# Side-chain changes in a minibinder against Bacillota catalase

Target, catalase from Bacillota: MNLLQKTIKHFCLITRHKWVVFKLCCKVGEVKRGLLHDLSKYSWTEFSESVKYYNGTRSPIRECKEKNGYSKAWLHHKGRNKHHTEYWYDTNAPEPTPIMPYEYVAEMLCDKMAAGIIYQGKKWTKEYELSYWLKEKDKVLVNPKIKDLVTECMTQVAEKGINAVYTKKNFKELYKKYCS

Starting minibinder: DDDLAELMVALLVEFGDADSDGDFDGAVASLQRKASSPGASPEARGAAIMFDVMKAFDPEFYEEVRQAYERRRRRQ

Modelled complex:
């Protein structure tokens, strides 16, 4: 795959992902978070690295980390995107994993669902996100209450499908149940 | 769906120049010009991207948004 092909394919991938996140954010009443989601991926810092490491089978950031030990695109991204748990972690704080604000939890749930939909394509099922999350949750550095919230959300999706779960009312209730 | 199309029209009105433009294509062009300016808000830039994405990836839905916008214009 040549550089032009990688550029076009990466642009289409991040843009399609943003569109799916935007639609989900609108369903849960977080239009502003959807508009702002991942704008930093269009910056030179993040876009140029991701084109270089684009292969079509997995995240360019993951490829870069495996080849070079770290990713400048990732460091730039996590420092600018409060919907990532890594934005909120501080080992030097008395409370190293504070509870994330609601709008960023909602965006994170939309981002996780969109990523699964895009990368699984036709293989995606309503059970997929729960199964993926259960494999990964012990590796995630985030407040335990947020972990329980994500687990409940994905359990509801596995039972009822996205449309029944991704609503403003249900997201407000989930946050109140686990984080208030 | 109808709720999302109405939302896209509302974004176009808010971040575009709906009062000065005659049709949907003019309003979208105004949004793109405003979003390209150095002073554009991140929300305006996000909205412009969503209109480009919708046109490219969901042209049938883009047409639904156009029709919703034109119905709004006819009421004026």
């Amino acid at each position: 795959m040549n550089l032009l092909q990688k550029t076009i394919k990466h642009f289409c991938l991040i843009t399609r992902h943003k569109w799916v996140v935007f639609k989900l954010c609108c369903k849960v009443g977080e239009v502003k978070r959807g508009l702002l989601h991942d704008l930093s991926k269009y910056s030179w810092t993040e876009f140029s690295e991701s084109v270089k490491y684009y292969n079509g089978t997995r995240s360019p950031i993951r490829e870069c980390k495996e080849k070079n030990g770290y990713s400048k695109a990732w460091l730039h991204h996590k420092g600018r995107n409060k919907h990532h748990t890594e934005y909120w972690y501080d080992t030097n704080a008395p409370e190293p994993t504070p509870i994330m604000p609601y709008e960023y939890v909602a965006e994170m749930l939309c981002d996780k669902m969109a990523a699964g939909i895009i990368y699984q394509g036709k293989k995606w099922t309503k059970e997929y996100e729960l199964s993926y999350w259960l494999k990964e949750k012990d590796k995630v550095l985030v407040n335990p209450k947020i972990k329980d919230l994500v687990t409940e959300c994905m359990t509801q999706v596995a039972e009822k499908g996205i449309n029944a779960v991704y609503t403003k009312k249900n997201f407000k209730e989930l946050y109140k149940k686990y984080c208030s | 769906d109808d709720d999302l199309a109405e939302l896209m029209v509302a974004l176009l009105v808010e971040f575009g120049d709906a009062d000065s433009d005659g049709d949907f294509d003019g309003a979208v062009a105004s949004l793109q010009r405003k979003a390209s300016s150095p002073g554009a808000s991140p929300e305006a830039r996000g909205a412009a991207i969503m209109f480009d994405v919708m046109k490219a990836f969901d042209p049938e839905f883009y047409e639904e948004v156009r029709q919703a916008y034109e119905r709004r214009r006819r009421r004026q």

All structures and outcomes described here are computed predictions about the binding interface, and none has been measured.

## Leucine 11 to valine

Is changing the binder's leucine 11 to valine an upgrade?

Prediction: No, a downgrade. The change shortens a hydrophobic side chain in helix 1, but neither version can be placed reliably on the target, so contacts cannot explain the result. The starting design remains the template, the best design so far on which each variant is built.

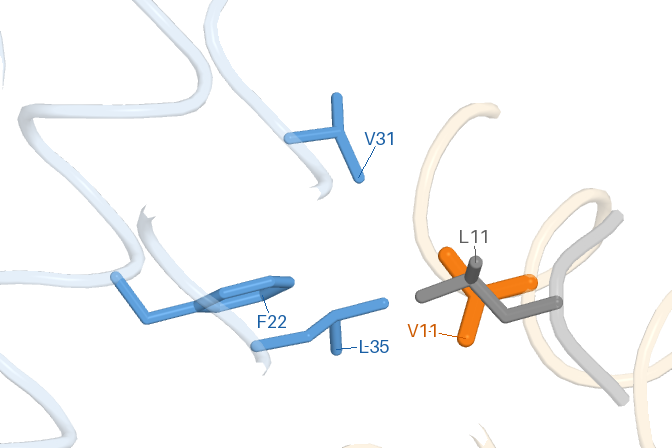
Leucine 11 to valine, with the old side chain in gray, the new one in orange, and target Phe22, Val31 and Leu35 in blue. In every panel, a dashed line is a polar contact in that particular model; the text counts only contacts that most of the models share.

## Phenylalanine 61 to threonine

What does changing phenylalanine 61 to threonine do to affinity for the target?

Prediction: It lowers the expected affinity. A small polar side chain replaces an aromatic ring in the binder's helix 4. The binding position is uncertain both before and after, leaving the cause unknown, and the template keeps Phe61.

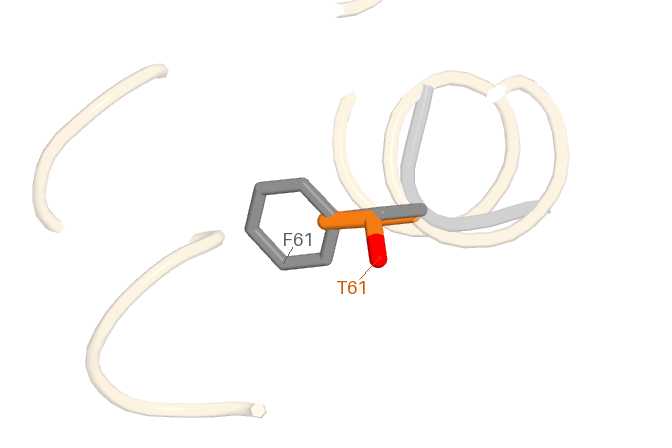
Phenylalanine 61 to threonine, with the old binder laid onto the new pose and no target residue near enough to draw.

## Proline 42 to tryptophan

Is changing proline 42 to tryptophan deleterious to binding?

Prediction: Yes, it is modelled as deleterious. With a bulky indole in place of proline in helix 3, the binder still finds no definite position on the target. There are no dependable contacts to compare, and the change is dropped.

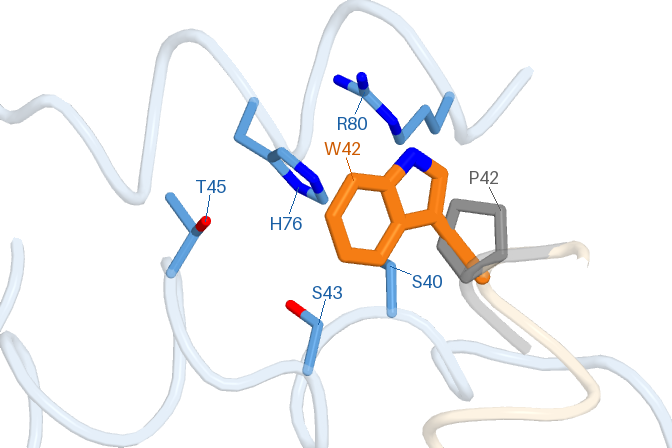
Proline 42 to tryptophan near target Ser40, Ser43, Thr45, His76 and Arg80, with the old binder laid onto the new pose.

## Leucine 7 to isoleucine and valine 53 to isoleucine

Is changing leucine 7 to isoleucine together with valine 53 to isoleucine an upgrade?

Prediction: Yes, a large upgrade. The binder gains the well-defined pose it lacked. Its Ile7, in helix 1, rests against target Cys26 and Val31, while its Ile53, in helix 3, meets target Thr15, Lys18 and Trp19.

Isoleucine branches closer to the backbone than leucine and reaches farther than valine, so it may fit these nonpolar side-chain surfaces more closely. Neither change can be credited alone, and both enter the template.

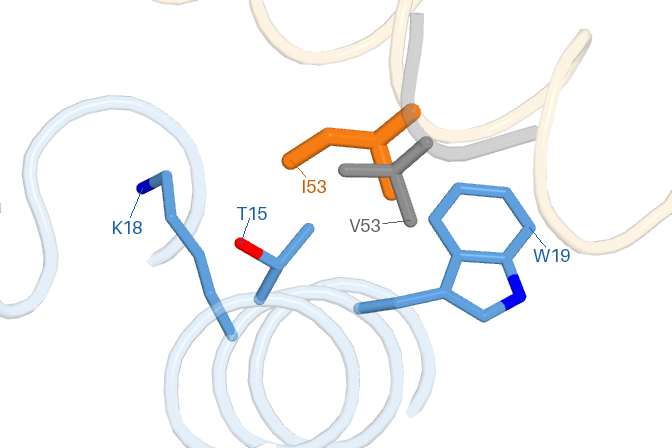
Valine 53 to isoleucine, with target Thr15, Lys18 and Trp19.

## Leucine 4 to phenylalanine and isoleucine 7 to leucine

What happens to affinity on changing leucine 4 to phenylalanine and isoleucine 7 to leucine?

Prediction: Computed affinity falls sharply. In the template's helix 1, Leu4 touches target Lys23 and Cys26, and Ile7 touches target Cys26 and Val31. The variant has no reliable pose. The ring may be too bulky, the isoleucine shape may be needed, or both, and the template keeps Leu4 and Ile7.

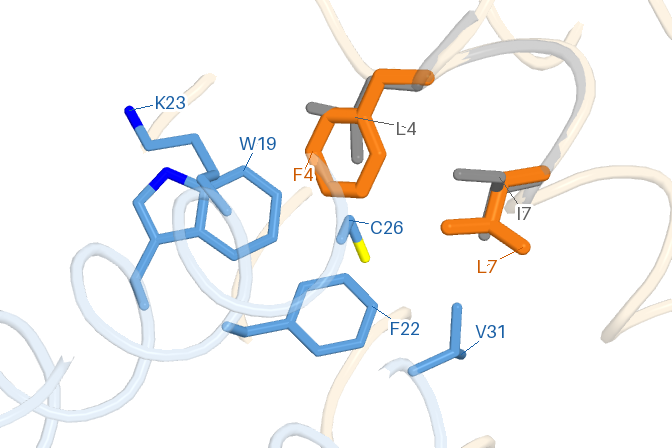
Leucine 4 to phenylalanine and isoleucine 7 to leucine, laid onto the earlier pose beside target Trp19, Phe22, Lys23, Cys26 and Val31.

## Methionine 50 to isoleucine

Is changing methionine 50 to isoleucine deleterious to binding?

Prediction: No, it is expected to be advantageous. Met50, in the binder's helix 3, lies against target Lys18, Trp19 and Phe22. Ile50 keeps the aromatic partners and trades Lys18 for target Leu35, while binder Leu11 gains contact with target Phe22. A compact, branched side chain probably suits this hydrophobic patch better than flexible methionine does. Ile50 joins the template.

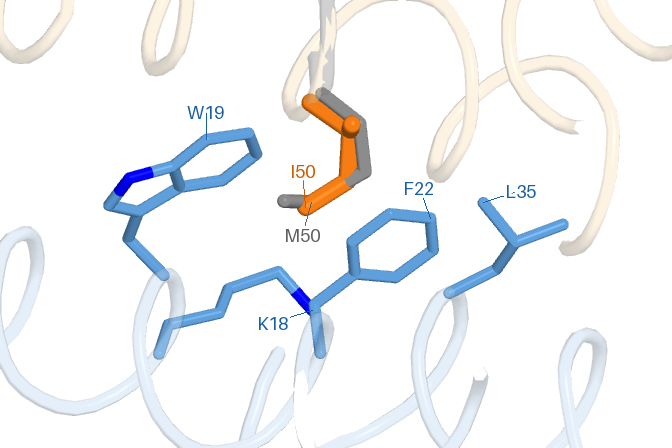
Methionine 50 to isoleucine, with target Lys18, Trp19, Phe22 and Leu35.

## Aspartate 3 to arginine

Is changing aspartate 3 to arginine an upgrade?

Prediction: No, more of a sidegrade. Neither side chain makes lasting contact with the target from this position in helix 1, which may be why even a charge reversal matters so little. The template keeps Asp3.

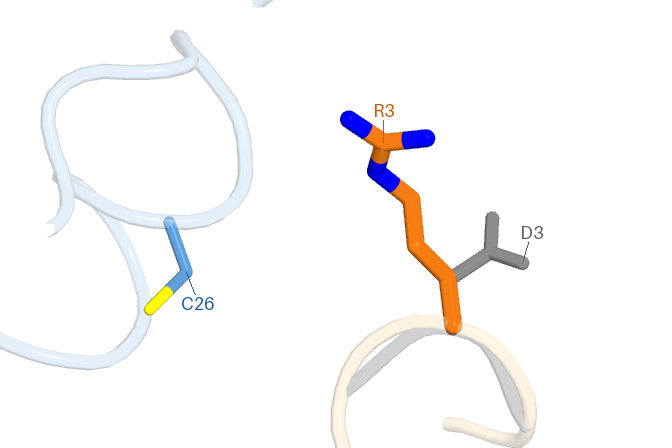
Aspartate 3 to arginine, with target Cys26.

## Aspartate 58 to asparagine

What does changing aspartate 58 to asparagine do to affinity?

Prediction: It greatly lowers the modelled affinity. Asp58, in a binder loop, leans on target Trp19, whereas Asn58 has no consistent partner. Binder Ile50 also loses target Leu35, although binder Glu43 and Ile49 pick up target Leu36 and Lys18, respectively.

The two side chains are similar in size, so the charge or hydrogen bonding of aspartate may help set the loop and the neighboring helix. Asp58 stays.

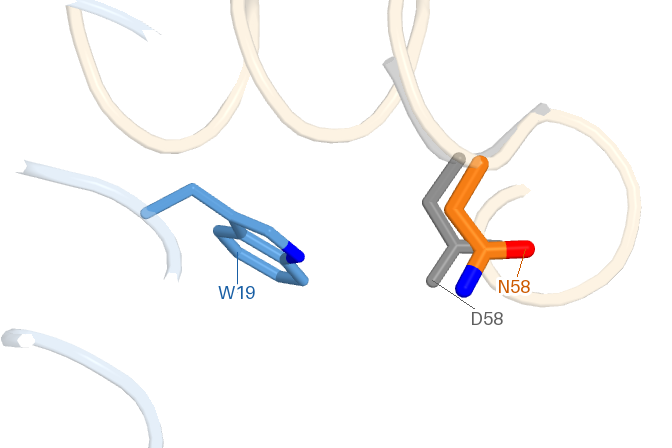
Aspartate 58 to asparagine, with target Trp19.

## Isoleucine 53 to methionine

Is changing isoleucine 53 to methionine deleterious to binding?

Prediction: Yes, it is computed to be strongly deleterious. Binder Ile53 spans target Thr15, Lys18 and Trp19, but Met53 holds only Thr15, and binder Ile50 parts from target Leu35. New contacts from binder Glu43 to target Leu36, and from binder Ile49 to target Lys18 and Tyr42, do not compensate. The branched shape seems to seat helix 3 better, and Ile53 is retained.

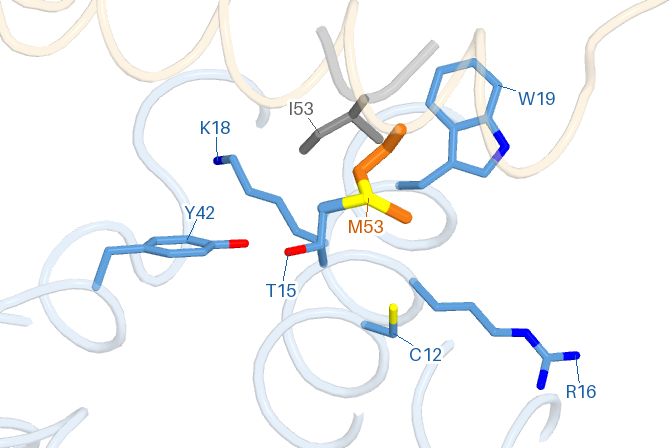
Isoleucine 53 to methionine, with target Cys12, Thr15, Arg16, Lys18, Trp19 and Tyr42.

## Leucine 4 to glutamine

Is changing leucine 4 to glutamine an upgrade?

Prediction: No, a large downgrade. Binder Leu4 sits against target Lys23 and Cys26, and with glutamine the binder's placement becomes uncertain. A polar amide is probably a poor match for cysteine and the hydrocarbon stem of lysine. The template keeps Leu4.

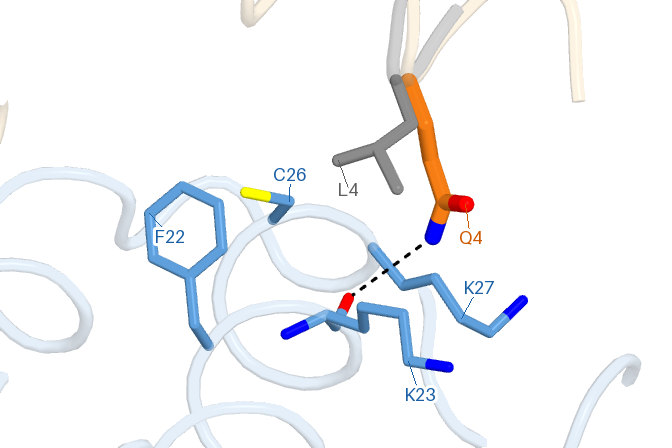
Leucine 4 to glutamine, with target Phe22, Lys23, Cys26 and Lys27.

## Leucine 11 to isoleucine

What does changing leucine 11 to isoleucine do to affinity?

Prediction: It leaves the expected affinity about the same. Binder Leu11 touches target Phe22, Val31 and Leu35, and Ile11 keeps all but Leu35. Elsewhere, binder Glu43 and Ile49 gain target Leu36 and Lys18, while binder Phe57 and Asp58 lose target Cys12 and Trp19, respectively. The gains and losses appear to balance, and Leu11 stays.

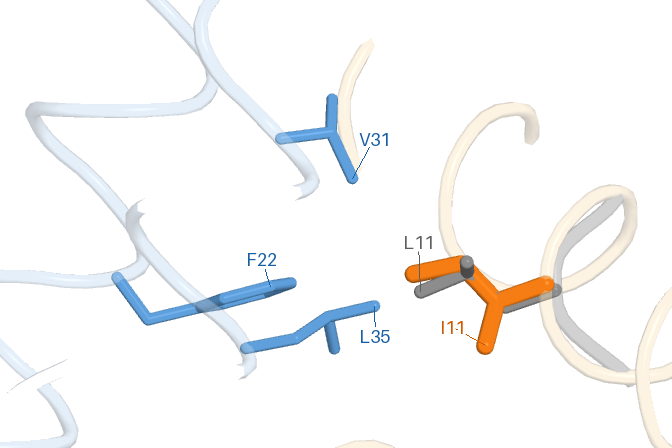
Leucine 11 to isoleucine, with target Phe22, Val31 and Leu35.

## Leucine 11 to tyrosine and methionine 54 to tyrosine

Is changing leucine 11 to tyrosine along with methionine 54 to tyrosine deleterious to binding?

Prediction: Yes, modelled binding suffers severely. The template's Leu11 nestles among target Phe22, Val31 and Leu35, and its Met54, in helix 3, meets target Trp19. With the tyrosines, no trustworthy pose emerges. Their rings may crowd the interface or bury unpaired hydroxyl groups, but either change could be responsible, and neither is kept.

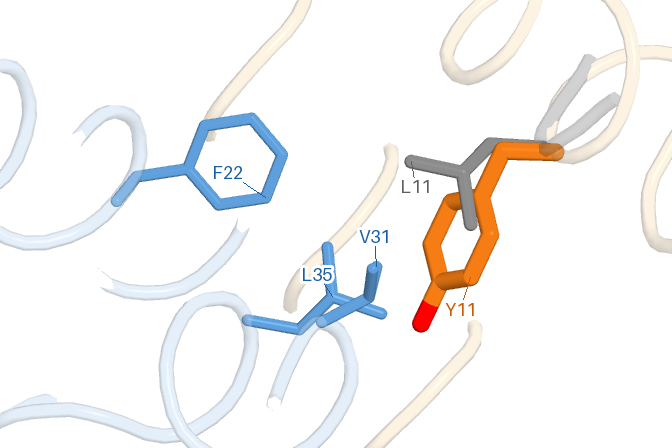
Leucine 11 to tyrosine, laid onto the earlier pose beside target Phe22, Val31 and Leu35.

## Leucine 11 to methionine and aspartate 58 to glutamate

Is changing leucine 11 to methionine together with aspartate 58 to glutamate an upgrade?

Prediction: No, a large downgrade. Binder Met11 keeps target Phe22 and Leu35 but loses Val31. Binder Glu58 still touches target Trp19, adding a hydrogen bond to it and a salt bridge to target Lys23.

Other binder contacts shift: Glu43 moves from target Lys32 to Leu36, Phe57 moves from target Cys12 to Trp19, Ile49 gains target Lys18, and Phe61 loses target Trp19. Disturbed packing may outweigh the new polar bonds, though the effects of the two changes cannot be separated. Both are dropped.

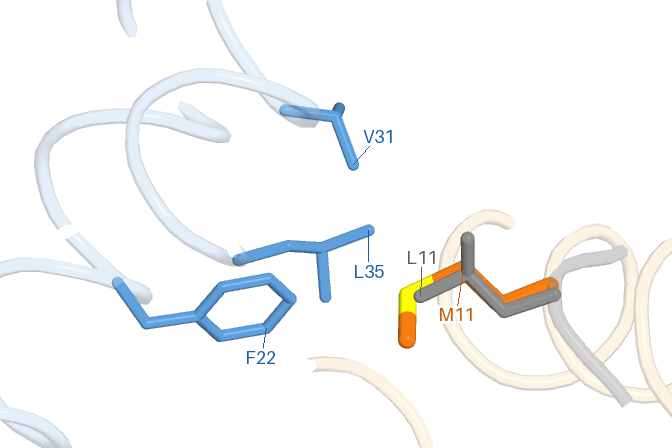
Leucine 11 to methionine, with target Phe22, Val31 and Leu35.

## Phenylalanine 61 to tryptophan

What does changing phenylalanine 61 to tryptophan do to affinity?

Prediction: It lowers the computed affinity a great deal. Phe61 reaches target Trp19 from the binder's helix 4, but Trp61 makes no persistent target contact. Binder Ile50 loses target Leu35 as binder Ile49 gains target Lys18. The larger ring may not fit where the phenyl ring does, and Phe61 remains.

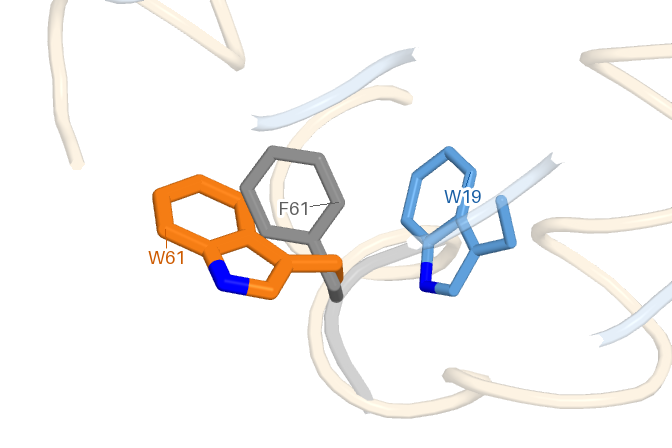
Phenylalanine 61 to tryptophan, with target Trp19.

## Alanine 47 to methionine

Is changing alanine 47 to methionine deleterious to binding?

Prediction: Yes, it is expected to be highly deleterious. Ala47, in the binder's helix 3, only grazes target Leu35. Met47 makes fuller contact there, and binder Asp58 gains a hydrogen bond to target Trp19. However, binder Ile7 loses target Val31, and binder Leu11 loses target Phe22 and Leu35. The longer side chain may wedge helix 1 away from the target, and it is not kept.

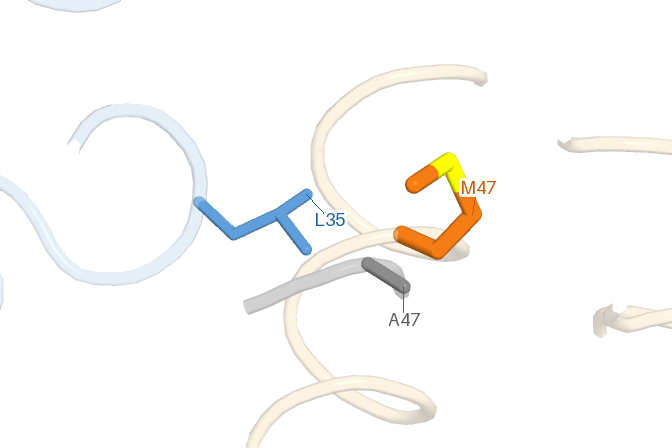
Alanine 47 to methionine, with target Leu35.

## Alanine 47 to glycine

Is changing alanine 47 to glycine an upgrade?

Prediction: No, a downgrade. Like alanine, glycine just brushes target Leu35, and binder Glu43 gains target Leu36, so the contacts offer little explanation. Glycine's flexible backbone may destabilize helix 3. The template keeps Ala47.

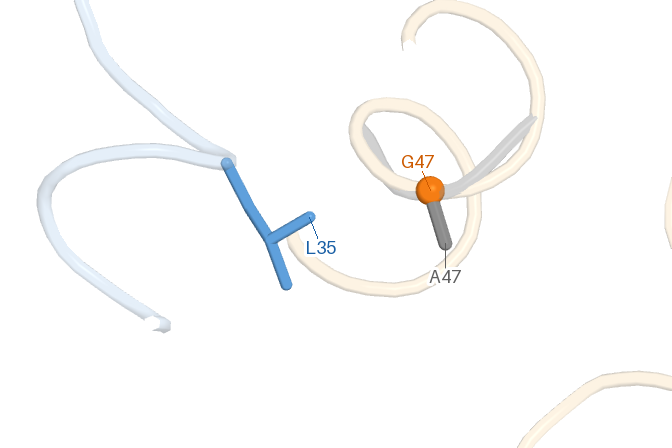
Alanine 47 to glycine, with target Leu35.

## Phenylalanine 57 to leucine

What does changing phenylalanine 57 to leucine do to affinity?

Prediction: It raises the modelled affinity. At the end of the binder's helix 3, Phe57 contacts target Cys12, Thr15 and Arg16. Leu57 keeps Thr15 and Arg16 and exchanges Cys12 for target Trp19, which binder Asp58 no longer touches. The smaller side chain may tuck more snugly against the indole ring. Leu57 enters the template.

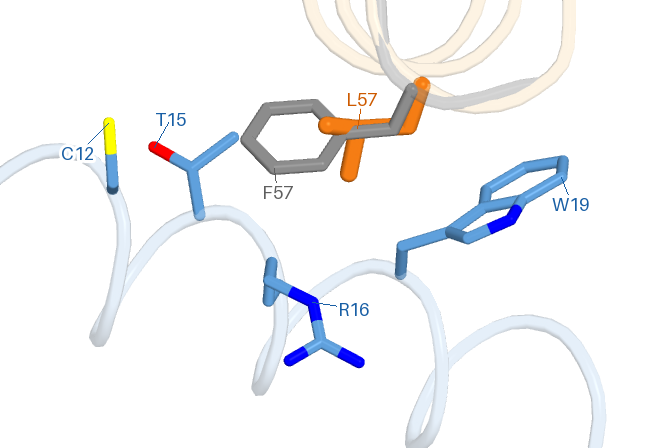
Phenylalanine 57 to leucine, with target Cys12, Thr15, Arg16 and Trp19.

## What this target wants from a binder

The best design overall is: DDDLAEIMVALLVEFGDADSDGDFDGAVASLQRKASSPGASPEARGAAIIFDIMKALDPEFYEEVRQAYERRRRRQ

It combines leucine 7 to isoleucine, methionine 50 to isoleucine, valine 53 to isoleucine and phenylalanine 57 to leucine. Its interface is confidently modelled, and its predicted binding is far better than that of the starting design.

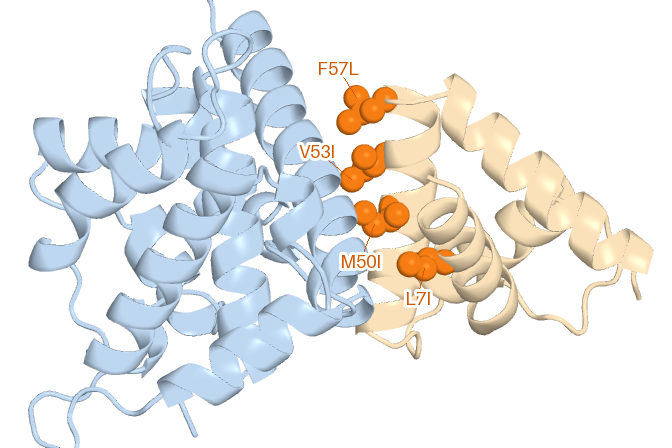
The final complex, with the target pale blue, the binder pale orange and the side chains that differ from the start as orange spheres.

The predictions favor a mostly aliphatic binder face over the helical patch around target Trp19 and Phe22. From the binder's helix 1, Leu4, Ile7, Met8 and Leu11 together cover target Phe22, Lys23, Cys26, Val31 and Leu35. From helix 3, Ile50, Ile53, Met54 and Leu57 gather around target Trp19, joined by Phe61 from helix 4, while binder Glu43 touches target Lys32.

Shape appears to matter as much as hydrophobicity. The favored binder has leucine at 4 and 57, isoleucine at 50 and 53, and either at 11. It also has isoleucine at 7, though that position is never changed alone. Small, helix-forming alanine suits 47, and phenylalanine suits 61. Aspartate fares better than asparagine at 58, even though it makes no steady target contact in the final design.

The predictions disfavor glutamine at 4, methionine at 50 or 53, methionine or glycine at 47, and tryptophan at 61. Several of the steepest declines coincide with binder Ile50 or Leu11 losing target Leu35. Added hydrogen bonds or salt bridges do not rescue the variants that gain them, which suggests putting the fit of the hydrophobic face first.